Designing a minibinder against a DUF2807 domain-containing protein

The target, a DUF2807 domain-containing protein from Chitinophagaceae, or possibly one domain of it: MRTVKGSGVLTTEVRTVSNAEKIKSMGSFDVEITPGATTSVKIEGDDNLVKHIITESRNGVLVIKMEDHINYSTNNKLVVYITTPHIEEVSLSGSGNIITKGKFTGSDKLKVALAGSGDADLEVNTPTVTASIAGSGNIKLSGETQDATVSIAGSGNFNGEDLKAENAKATIAGSGDAKLFADVKLDVRIAGSGSVFYKGNAAVSQKVAGSGEVKKM

The starting binder, 92 residues long: DDEAELLEEMIENFEEIMDDFEELFDLFFDGDPFGDDDDDRRRRRRRRRRRRRRGGGDDPSLRDVERALDQLEQRIARLESLQARLRRRRRR

The predicted pose of the binder on its target:
Amino acid sequence: MRTVKGSGVLTTEVRTVSNAEKIKSMGSFDVEITPGATTSVKIEGDDNLVKHIITESRNGVLVIKMEDHINYSTNNKLVVYITTPHIEEVSLSGSGNIITKGKFTGSDKLKVALAGSGDADLEVNTPTVTASIAGSGNIKLSGETQDATVSIAGSGNFNGEDLKAENAKATIAGSGDAKLFADVKLDVRIAGSGSVFYKGNAAVSQKVAGSGEVKKM
Amino acid sequence: DDEAELLEEMIENFEEIMDDFEELFDLFFDGDPFGDDDDDRRRRRRRRRRRRRRGGGDDPSLRDVERALDQLEQRIARLESLQARLRRRRRR
Repeated sequence: MRTVKGSGVLTTEVRTVSNAEKIKSMGSFDVEITPGATTSVKIEGDDNLVKHIITESRNGVLVIKMEDHINYSTNNKLVVYITTPHIEEVSLSGSGNIITKGKFTGSDKLKVALAGSGDADLEVNTPTVTASIAGSGNIKLSGETQDATVSIAGSGNFNGEDLKAENAKATIAGSGDAKLFADVKLDVRIAGSGSVFYKGNAAVSQKVAGSGEVKKM
Repeated sequence: DDEAELLEEMIENFEEIMDDFEELFDLFFDGDPFGDDDDDRRRRRRRRRRRRRRGGGDDPSLRDVERALDQLEQRIARLESLQARLRRRRRR
């Protein structure tokens, strides 16, 4: 295993990828995703670190990770800029983040998955949205959906109070919290001390085992 | 500790957590108050499990719920430990 300290000399490198509708980021990268007609990927960071960053499309999934057997430190950000017409799946493992710069439309579904302590912040208009958190990280979704499903295992938080949903389902095991907007139906299930806060006019069904609560904001 | 190995282990833990999460809530909060179906795969798994337990006489569902909750808590703790190891090796 090698430890590599960032050079402090920033570079930008263009990467050729065939597809970025499903994105998996592994590590501590700052990922920015912009709607656009043509798929493109660009990485910015220390020149001696960027060359070790893998951006590779496999089975329709764009994987972003550091090469095996490399640990690194840097005083700069490692930023991955992605342009793509659609997103269907976004997953993050580690402590990095993923944000959208613009609103994504045109897909039937979006799945957002977060393992660890990182953050995701996406703006979408998608009929079906699923968000899953394992650990202590946070997912923020904004825009519009018909059906939202949120699952939290651990202490992380989901903020969807600006995601206008008709139907929502929130399931929490642990101490994490969810904020939701639902106008038709809201189903909440909690095991532990986490809570759900909601806006909108939904009919609410709740089952709570523990000290958690469901409360209108 | 190799960062790539820790991250792959975190992904495996995430998948296991979500599987156990689904099983816990299927066992503990069975039924949908709005009448919507779960996906077909989850429904088939639930029906098979109920048939096997009904044939066995006693209902071991309380033990199954307790076991699933314990496993889920252990997996979450392991994920958090992996994240803490990754954070300790890494500084700005």

The site runs across a row of target strands and their adjoining loops, rich in alanine, serine and glycine, with Met26 toward one end and Arg189 toward the other. The binder lays helix 1 across the strands, while helix 3 mostly meets the loops. Each round makes substitutions in the template, the best design so far. All structures and outcomes here come from computation, with nothing measured in an experiment.

1. Q: What do Glu8Gln, Ile11Val, Phe25Tyr and Leu86Ser do together? Binder Glu8 and Ile11 touch target Met26, Phe25 lies against target Thr171, Ala173, Arg189 and Ala191, and Leu86 has no regular partner.

A: They are predicted to weaken binding greatly, so the starting design stays. The variant cannot be placed reliably on the target, leaving no contacts to show which substitution is responsible.

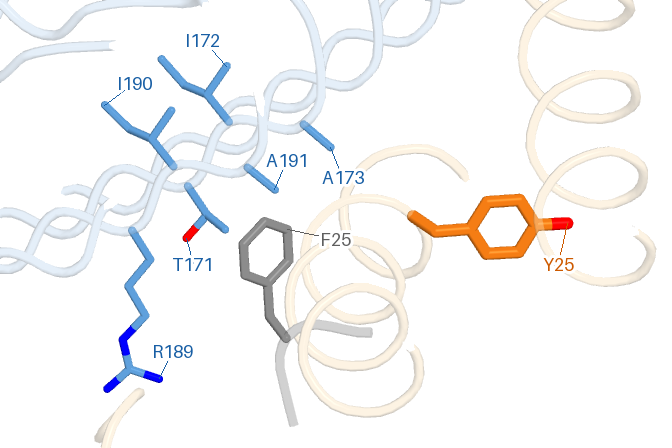
Phe25Tyr overlaid on the earlier pose, with the old side chain gray, the new one orange, and target residues including Thr171 and Arg189 blue. These views use one predicted model apiece and draw its polar contacts as dashes; the description keeps to bonds found in a majority of the models.

2. Q: Binder Leu7 rests on target Met26 and Gly27, and Ile76 on target Ala153 and Gly154. How do Leu7Phe and Ile76Val fare?

A: The pair is predicted to weaken binding and is dropped. Phe7 adds target Ser93 and Val76 keeps the same partners, so the contacts offer no clear explanation.

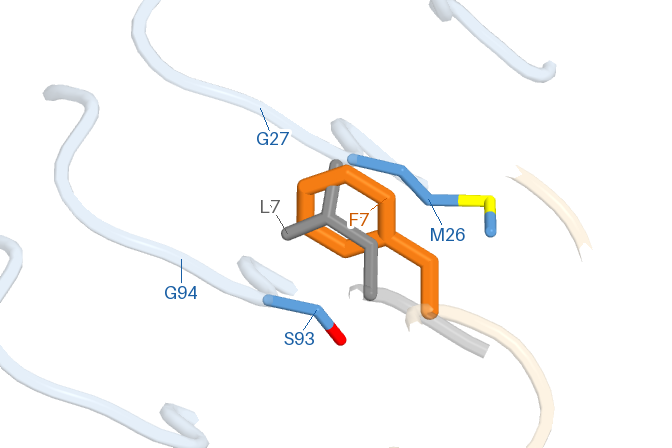
Leu7Phe beside target Met26, Gly27 and Ser93.

3. Q: What about Glu3Pro with Phe21Leu? The backbone of binder Glu3 hydrogen-bonds to target Asn71, while Phe21 covers target Ser151 through Ala153, Thr171 and Ala173.

A: Binding is predicted to strengthen, and this becomes the template. Pro3 nestles against target Met1, Ile70 and Asn71, and Leu21 retains target Ser151 and Thr171. Proline often suits the start of a helix, and leucine may fit more easily here, but neither is tested alone.

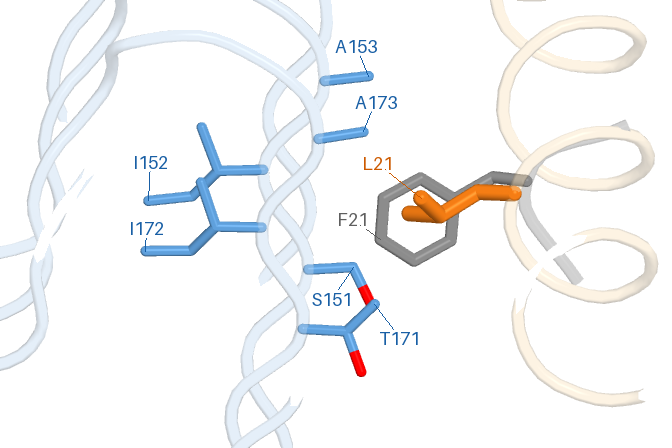
Phe21Leu against target Ser151, Ala153 and Thr171.

4. Q: Binder Pro3 now meets target Met1, Ile70 and Asn71, and Phe14 spans target Ala113 through Ala115, Ser132 and Ala134. What follows from Pro3Lys and Phe14Ile?

A: A large weakening of binding is predicted, and the template stands. No dependable arrangement emerges. Isoleucine may cover these small residues less well than a ring, though losing the proline could also matter.

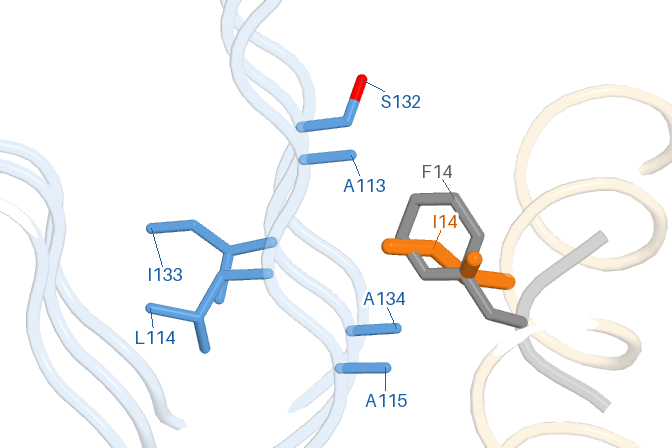
Phe14Ile near target Ala113, Ala115 and Ala134.

5. Q: In binder helix 3, Leu79 touches target Ala134. What does Leu79Asp do by itself?

A: This substitution is predicted to weaken binding sharply and is discarded. The binder's position becomes uncertain, plausibly because a carboxylate beside alanine's methyl group gives up water without gaining a polar partner.

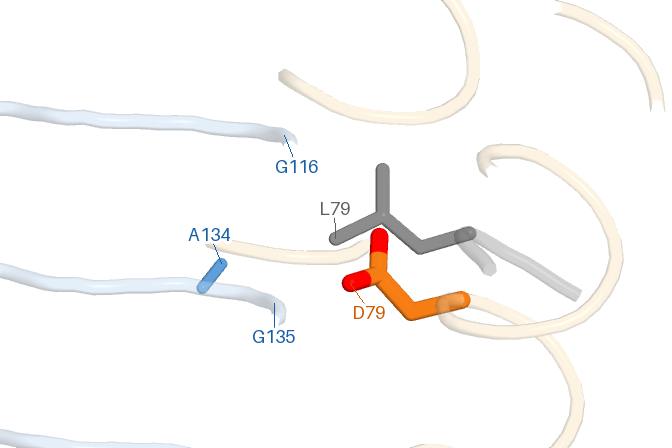
Leu79Asp near target Gly116, Ala134 and Gly135.

6. Q: In the current template, Leu7 contacts target Met26, Gly27 and Ser93. How does Leu7Tyr compare?

A: Predicted binding is essentially unchanged, so leucine stays. Tyr7 extends to target Gly94, a reminder that wider contact need not bring a gain.

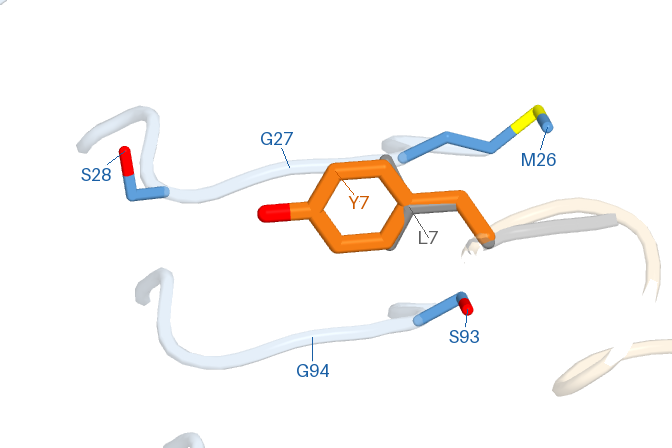
Leu7Tyr beside target Met26, Gly27, Ser93 and Gly94.

7. Q: Suppose the substitutions are Pro3Ser and Phe14Met, replacing the proline by target Met1 and the ring over target Ala113, Ala115 and Ala134. What happens?

A: Binding is predicted to weaken greatly, and neither is kept. No trustworthy complex is found. As in round 4, two rigid side chains are lost together, so their contributions cannot be separated.

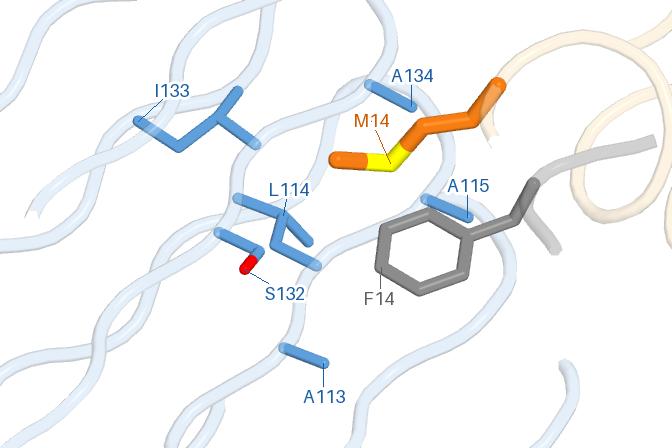
Phe14Met near target Ala113, Ala115 and Ala134.

8. Q: Binder Ile11 sits against target Met26 and Ser93. What comes of Ile11Phe?

A: It is predicted to strengthen binding and enters the template. Phe11 keeps both partners and adds target Lys24, Ser91 and Leu92, while the backbone of binder Leu7 gains a hydrogen bond to target Ser93. The broad ring probably bridges the neighboring strands better than isoleucine does.

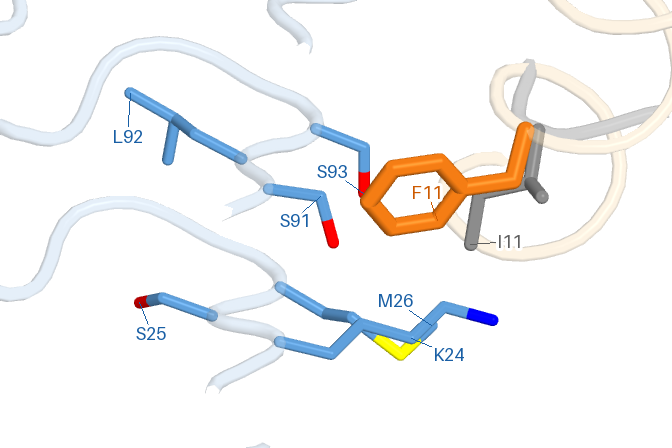
Ile11Phe against target Lys24, Met26 and Ser91 through Ser93.

9. Q: How do Ala4Asn, Leu7Tyr, Pro33Phe and Gln83Glu combine? Binder Ala4 touches target Asp68, Leu7 lies on target Met26, Gly27 and Ser93, and Pro33 has no lasting contact. Gln83 meets target Gly94 and hydrogen-bonds to the target's Ser117 backbone.

A: The set is predicted to strengthen binding, and all four carry forward. Asn4 hydrogen-bonds to target Asp68 and the Met66 backbone, and Glu83 to both the side chain and backbone of target Ser117. Tyr7 reaches target Gly94, Phe33 finds no regular partner, and binder Glu8 gains a salt bridge to target Lys24. The added polar pairings may explain the gain, though none is isolated.

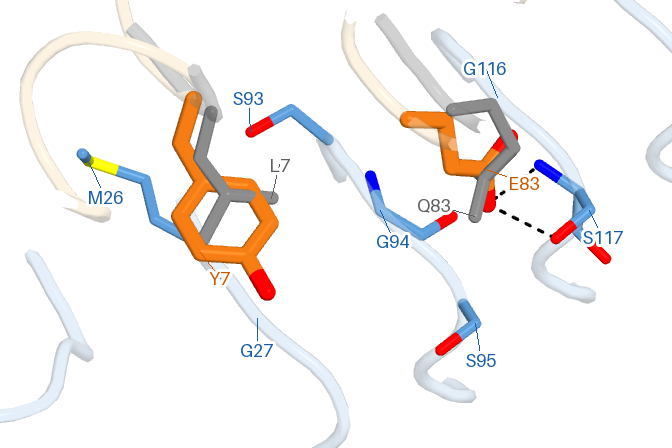
Leu7Tyr and Gln83Glu with target Met26, Ser93, Gly94 and Ser117.

10. Q: Binder Asp2 hydrogen-bonds to target His69 beside the like-charged Asp68, Pro3 touches target Met1, Asp59 has no consistent partner, and Ile76 meets target Ala153 and Gly154. What do Asp2Ser, Pro3Gln, Asp59Lys and Ile76Leu do?

A: They leave predicted binding about level, and the template is retained. Ser2 hydrogen-bonds to target Asp68, Gln3 to the target backbone at Glu67 and Ile70, and Leu76 keeps isoleucine's partners. Relief of the repulsion may be offset by lost bonds, including those to target His69.

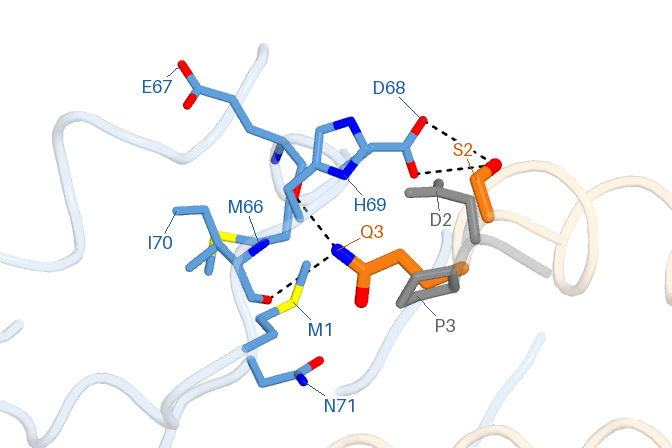
Pro3Gln and Asp2Ser beside target Met1 and Glu67 through Ile70.

11. Q: What is the effect of Glu80Tyr and Glu83Phe? Binder Glu80 only grazes target Gly135, whereas Glu83 touches target Gly116 and hydrogen-bonds to Ser117.

A: Much weaker binding is predicted, so both glutamates stay. Tyr80 gains hydrogen bonds to target Ser155, and Phe83 lies on target Gly94, Ser95 and Ser117. However, binder positions 83 and 87 both stop hydrogen-bonding to that Ser117, which may cost more than the new contacts return.

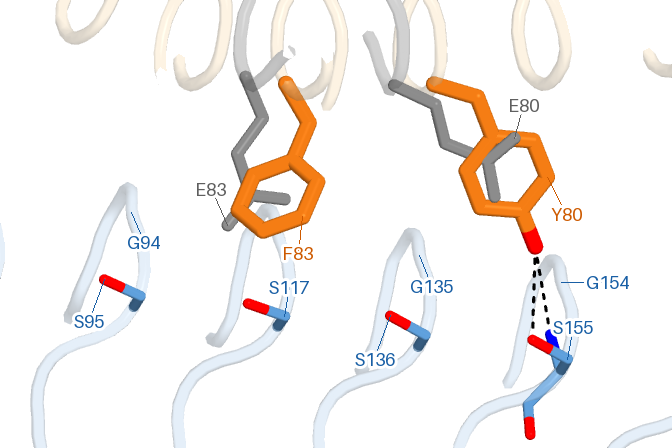
Glu83Phe and Glu80Tyr with target Gly94, Ser117, Gly135 and Ser155.

12. Q: Binder Phe14 and Leu79 share target Ala115 and Ala134, Glu80 skims target Gly135, and Arg90 hydrogen-bonds to target Ser28 and Tyr72. Where do Phe14Trp, Leu79Phe, Glu80Gln and Arg90Tyr lead?

A: Together they are predicted to weaken binding severely and are set aside. Trp14 bonds to the backbone of target Leu114, Phe79 spreads onto target Gly116 and Gly135, and Gln80 brushes target Ser155. Tyr90 still touches target Tyr72 but loses arginine's hydrogen bonds. That loss, or crowding between the enlarged side chains, could be responsible.

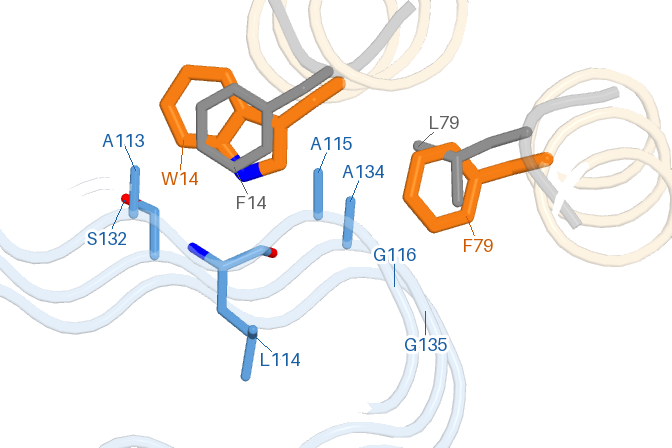
Phe14Trp and Leu79Phe over target Leu114, Ala115 and Ala134.

13. Q: What happens with Tyr7Ala, Phe25Tyr, Glu80Ala and Glu83Gln? Binder Tyr7 covers target Met26, Gly27, Ser93 and Gly94, and Phe25 covers target Thr171, Ile172 and Arg189 through Ala191. Glu80 just reaches target Gly135, and Glu83 bonds to target Ser117.

A: Binding is predicted to weaken, and the template holds. Ala7 loses both target glycines, and Tyr25 trades most of its packing for hydrogen bonds to target Asp187 and Arg189. Ala80 has no lasting contact, and Gln83 loses the bond to the target's Ser117 backbone. Reduced coverage by helix 1 is one plausible cause.

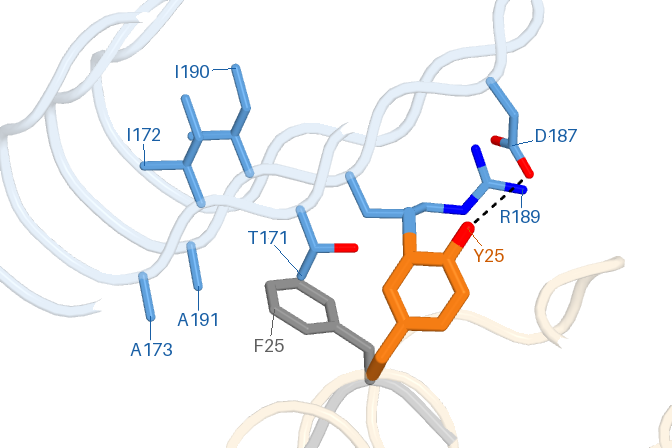
Phe25Tyr among target Thr171, Asp187, Arg189 and Ala191.

14. Q: Binder Phe29 leans on target Arg189 and Lys207, with a backbone hydrogen bond to the latter, and Arg89 touches target Asn71. How do Phe29His and Arg89Thr fare?

A: Predicted binding hardly moves, and neither is adopted. Both new residues only brush the former partners, while binder Phe34 picks up target Ala209. The original contacts may be dispensable, or the new one may compensate.

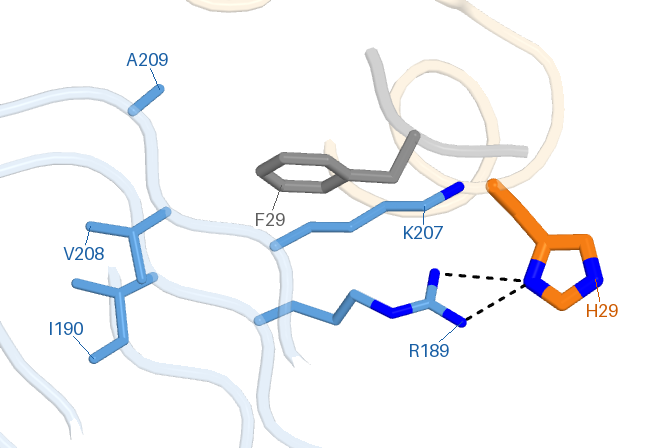
Phe29His beside target Arg189, Lys207 and Ala209.

15. Q: What do Met18Val and Leu79Ile bring? Binder Met18 contacts target Ser132 and Ala134, and Leu79 contacts target Ala115 and Ala134.

A: The pair is predicted to weaken binding and is left behind. Val18 scarcely reaches target Ser132, and Ile79 holds only target Ala115, so both have lost Ala134. Side chains that branch near the backbone may reach this spot poorly, and they also favor helices less.

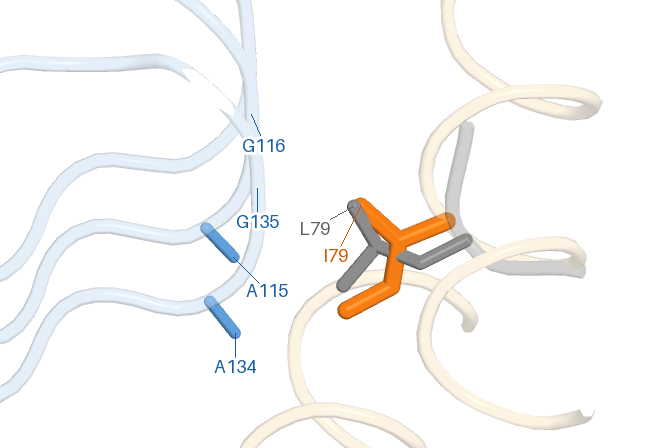
Leu79Ile near target Ala115 and Ala134.

16. Q: Binder Pro3 touches target Met1, Phe11 bridges target Met26 and Ser93, Phe25 lies by target Thr171 and Arg189, and Ile76 meets target Ala153 and Gly154. What results from Pro3Ile, Phe11Lys, Phe25Tyr and Ile76Trp?

A: The prediction is far weaker binding, and the template is unchanged. Without a reliable placement the cause is uncertain, although putting a charge in place of Phe11, beside target Lys24, is a reasonable suspect.

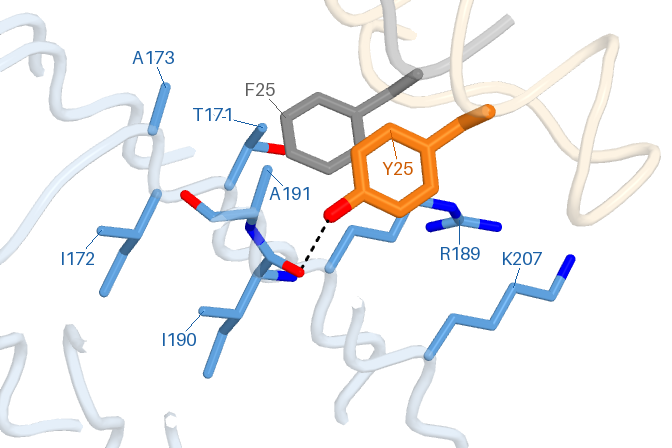
Phe25Tyr near target Thr171, Arg189 and Lys207.

17. Q: Binder Glu9 makes no persistent target contact, and Phe28 rests on target Ala209. What is the effect of Glu9Arg and Phe28Leu?

A: They are predicted to strengthen binding, and both are kept. Arg9 still has no regular partner, Leu28 retains target Ala209, and binder Phe29 adds target Val208, while Leu21 and Phe25 lose some packing. These shifts do not clearly explain the gain. Arginine might ease repulsion within the acidic helix 1, or leucine might fit better.

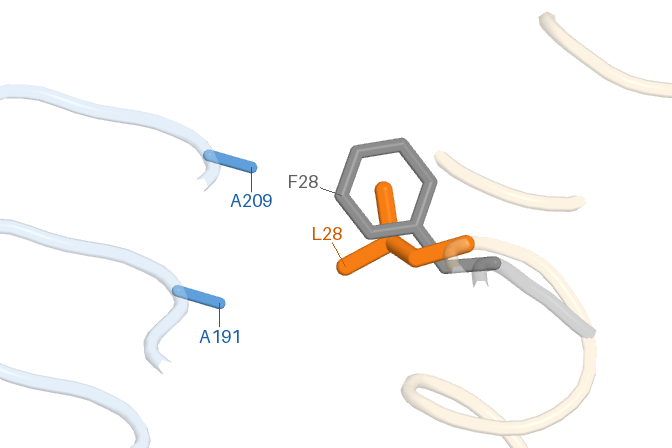
Phe28Leu beside target Ala191 and Ala209.

The best design overall is the one from round 17: DDPNELYERMFENFEEIMDDLEELFDLLFDGDFFGDDDDDRRRRRRRRRRRRRRGGGDDPSLRDVERALDQLEQRIARLESLEARLRRRRRR

It carries Glu3Pro, Ala4Asn, Leu7Tyr, Glu9Arg, Ile11Phe, Phe21Leu, Phe28Leu, Pro33Phe and Gln83Glu. Its interface is modelled with confidence, and it is predicted to bind far more strongly than the starting design.

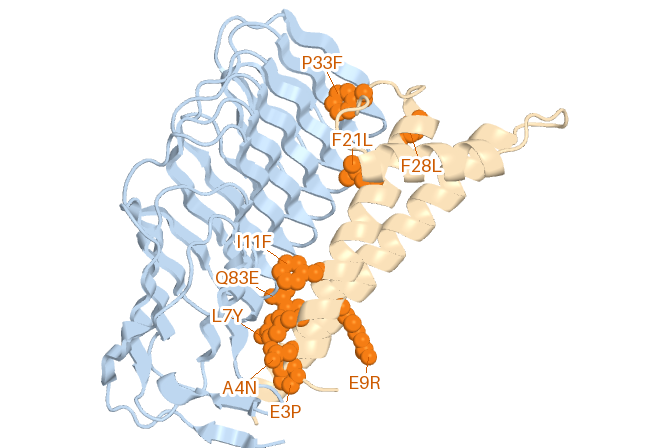
The final complex, with the target pale blue, the binder pale orange, and side chains that differ from the start as orange spheres.

What, then, does this target want from a binder? The predictions favor a nonpolar stripe along helix 1, laid over the small side chains of the target strands, with phenylalanine at binder positions 11, 14 and 25. Phe11 has the cleanest evidence, since its gain comes from a single substitution. Every variant replacing Phe14 or introducing Tyr25 fares worse, though always alongside other changes. Leucine serves at 21 and 28, and position 7 accepts leucine or tyrosine.

Around target Ala134, the predictions favor nonpolar side chains with the reach of binder Met18 and Leu79. At the edges they favor hydrogen-bonding partners: Asn4 for target Asp68, Glu83 and Arg87 for target Ser117, and Arg90 for target Ser28 and Tyr72. The clearest thing to avoid is aspartate at binder position 79. With less certainty, the predictions also discourage shortening or enlarging the side chains over target Ala134, and exchanging the polar partners of the target loops for aromatic rings.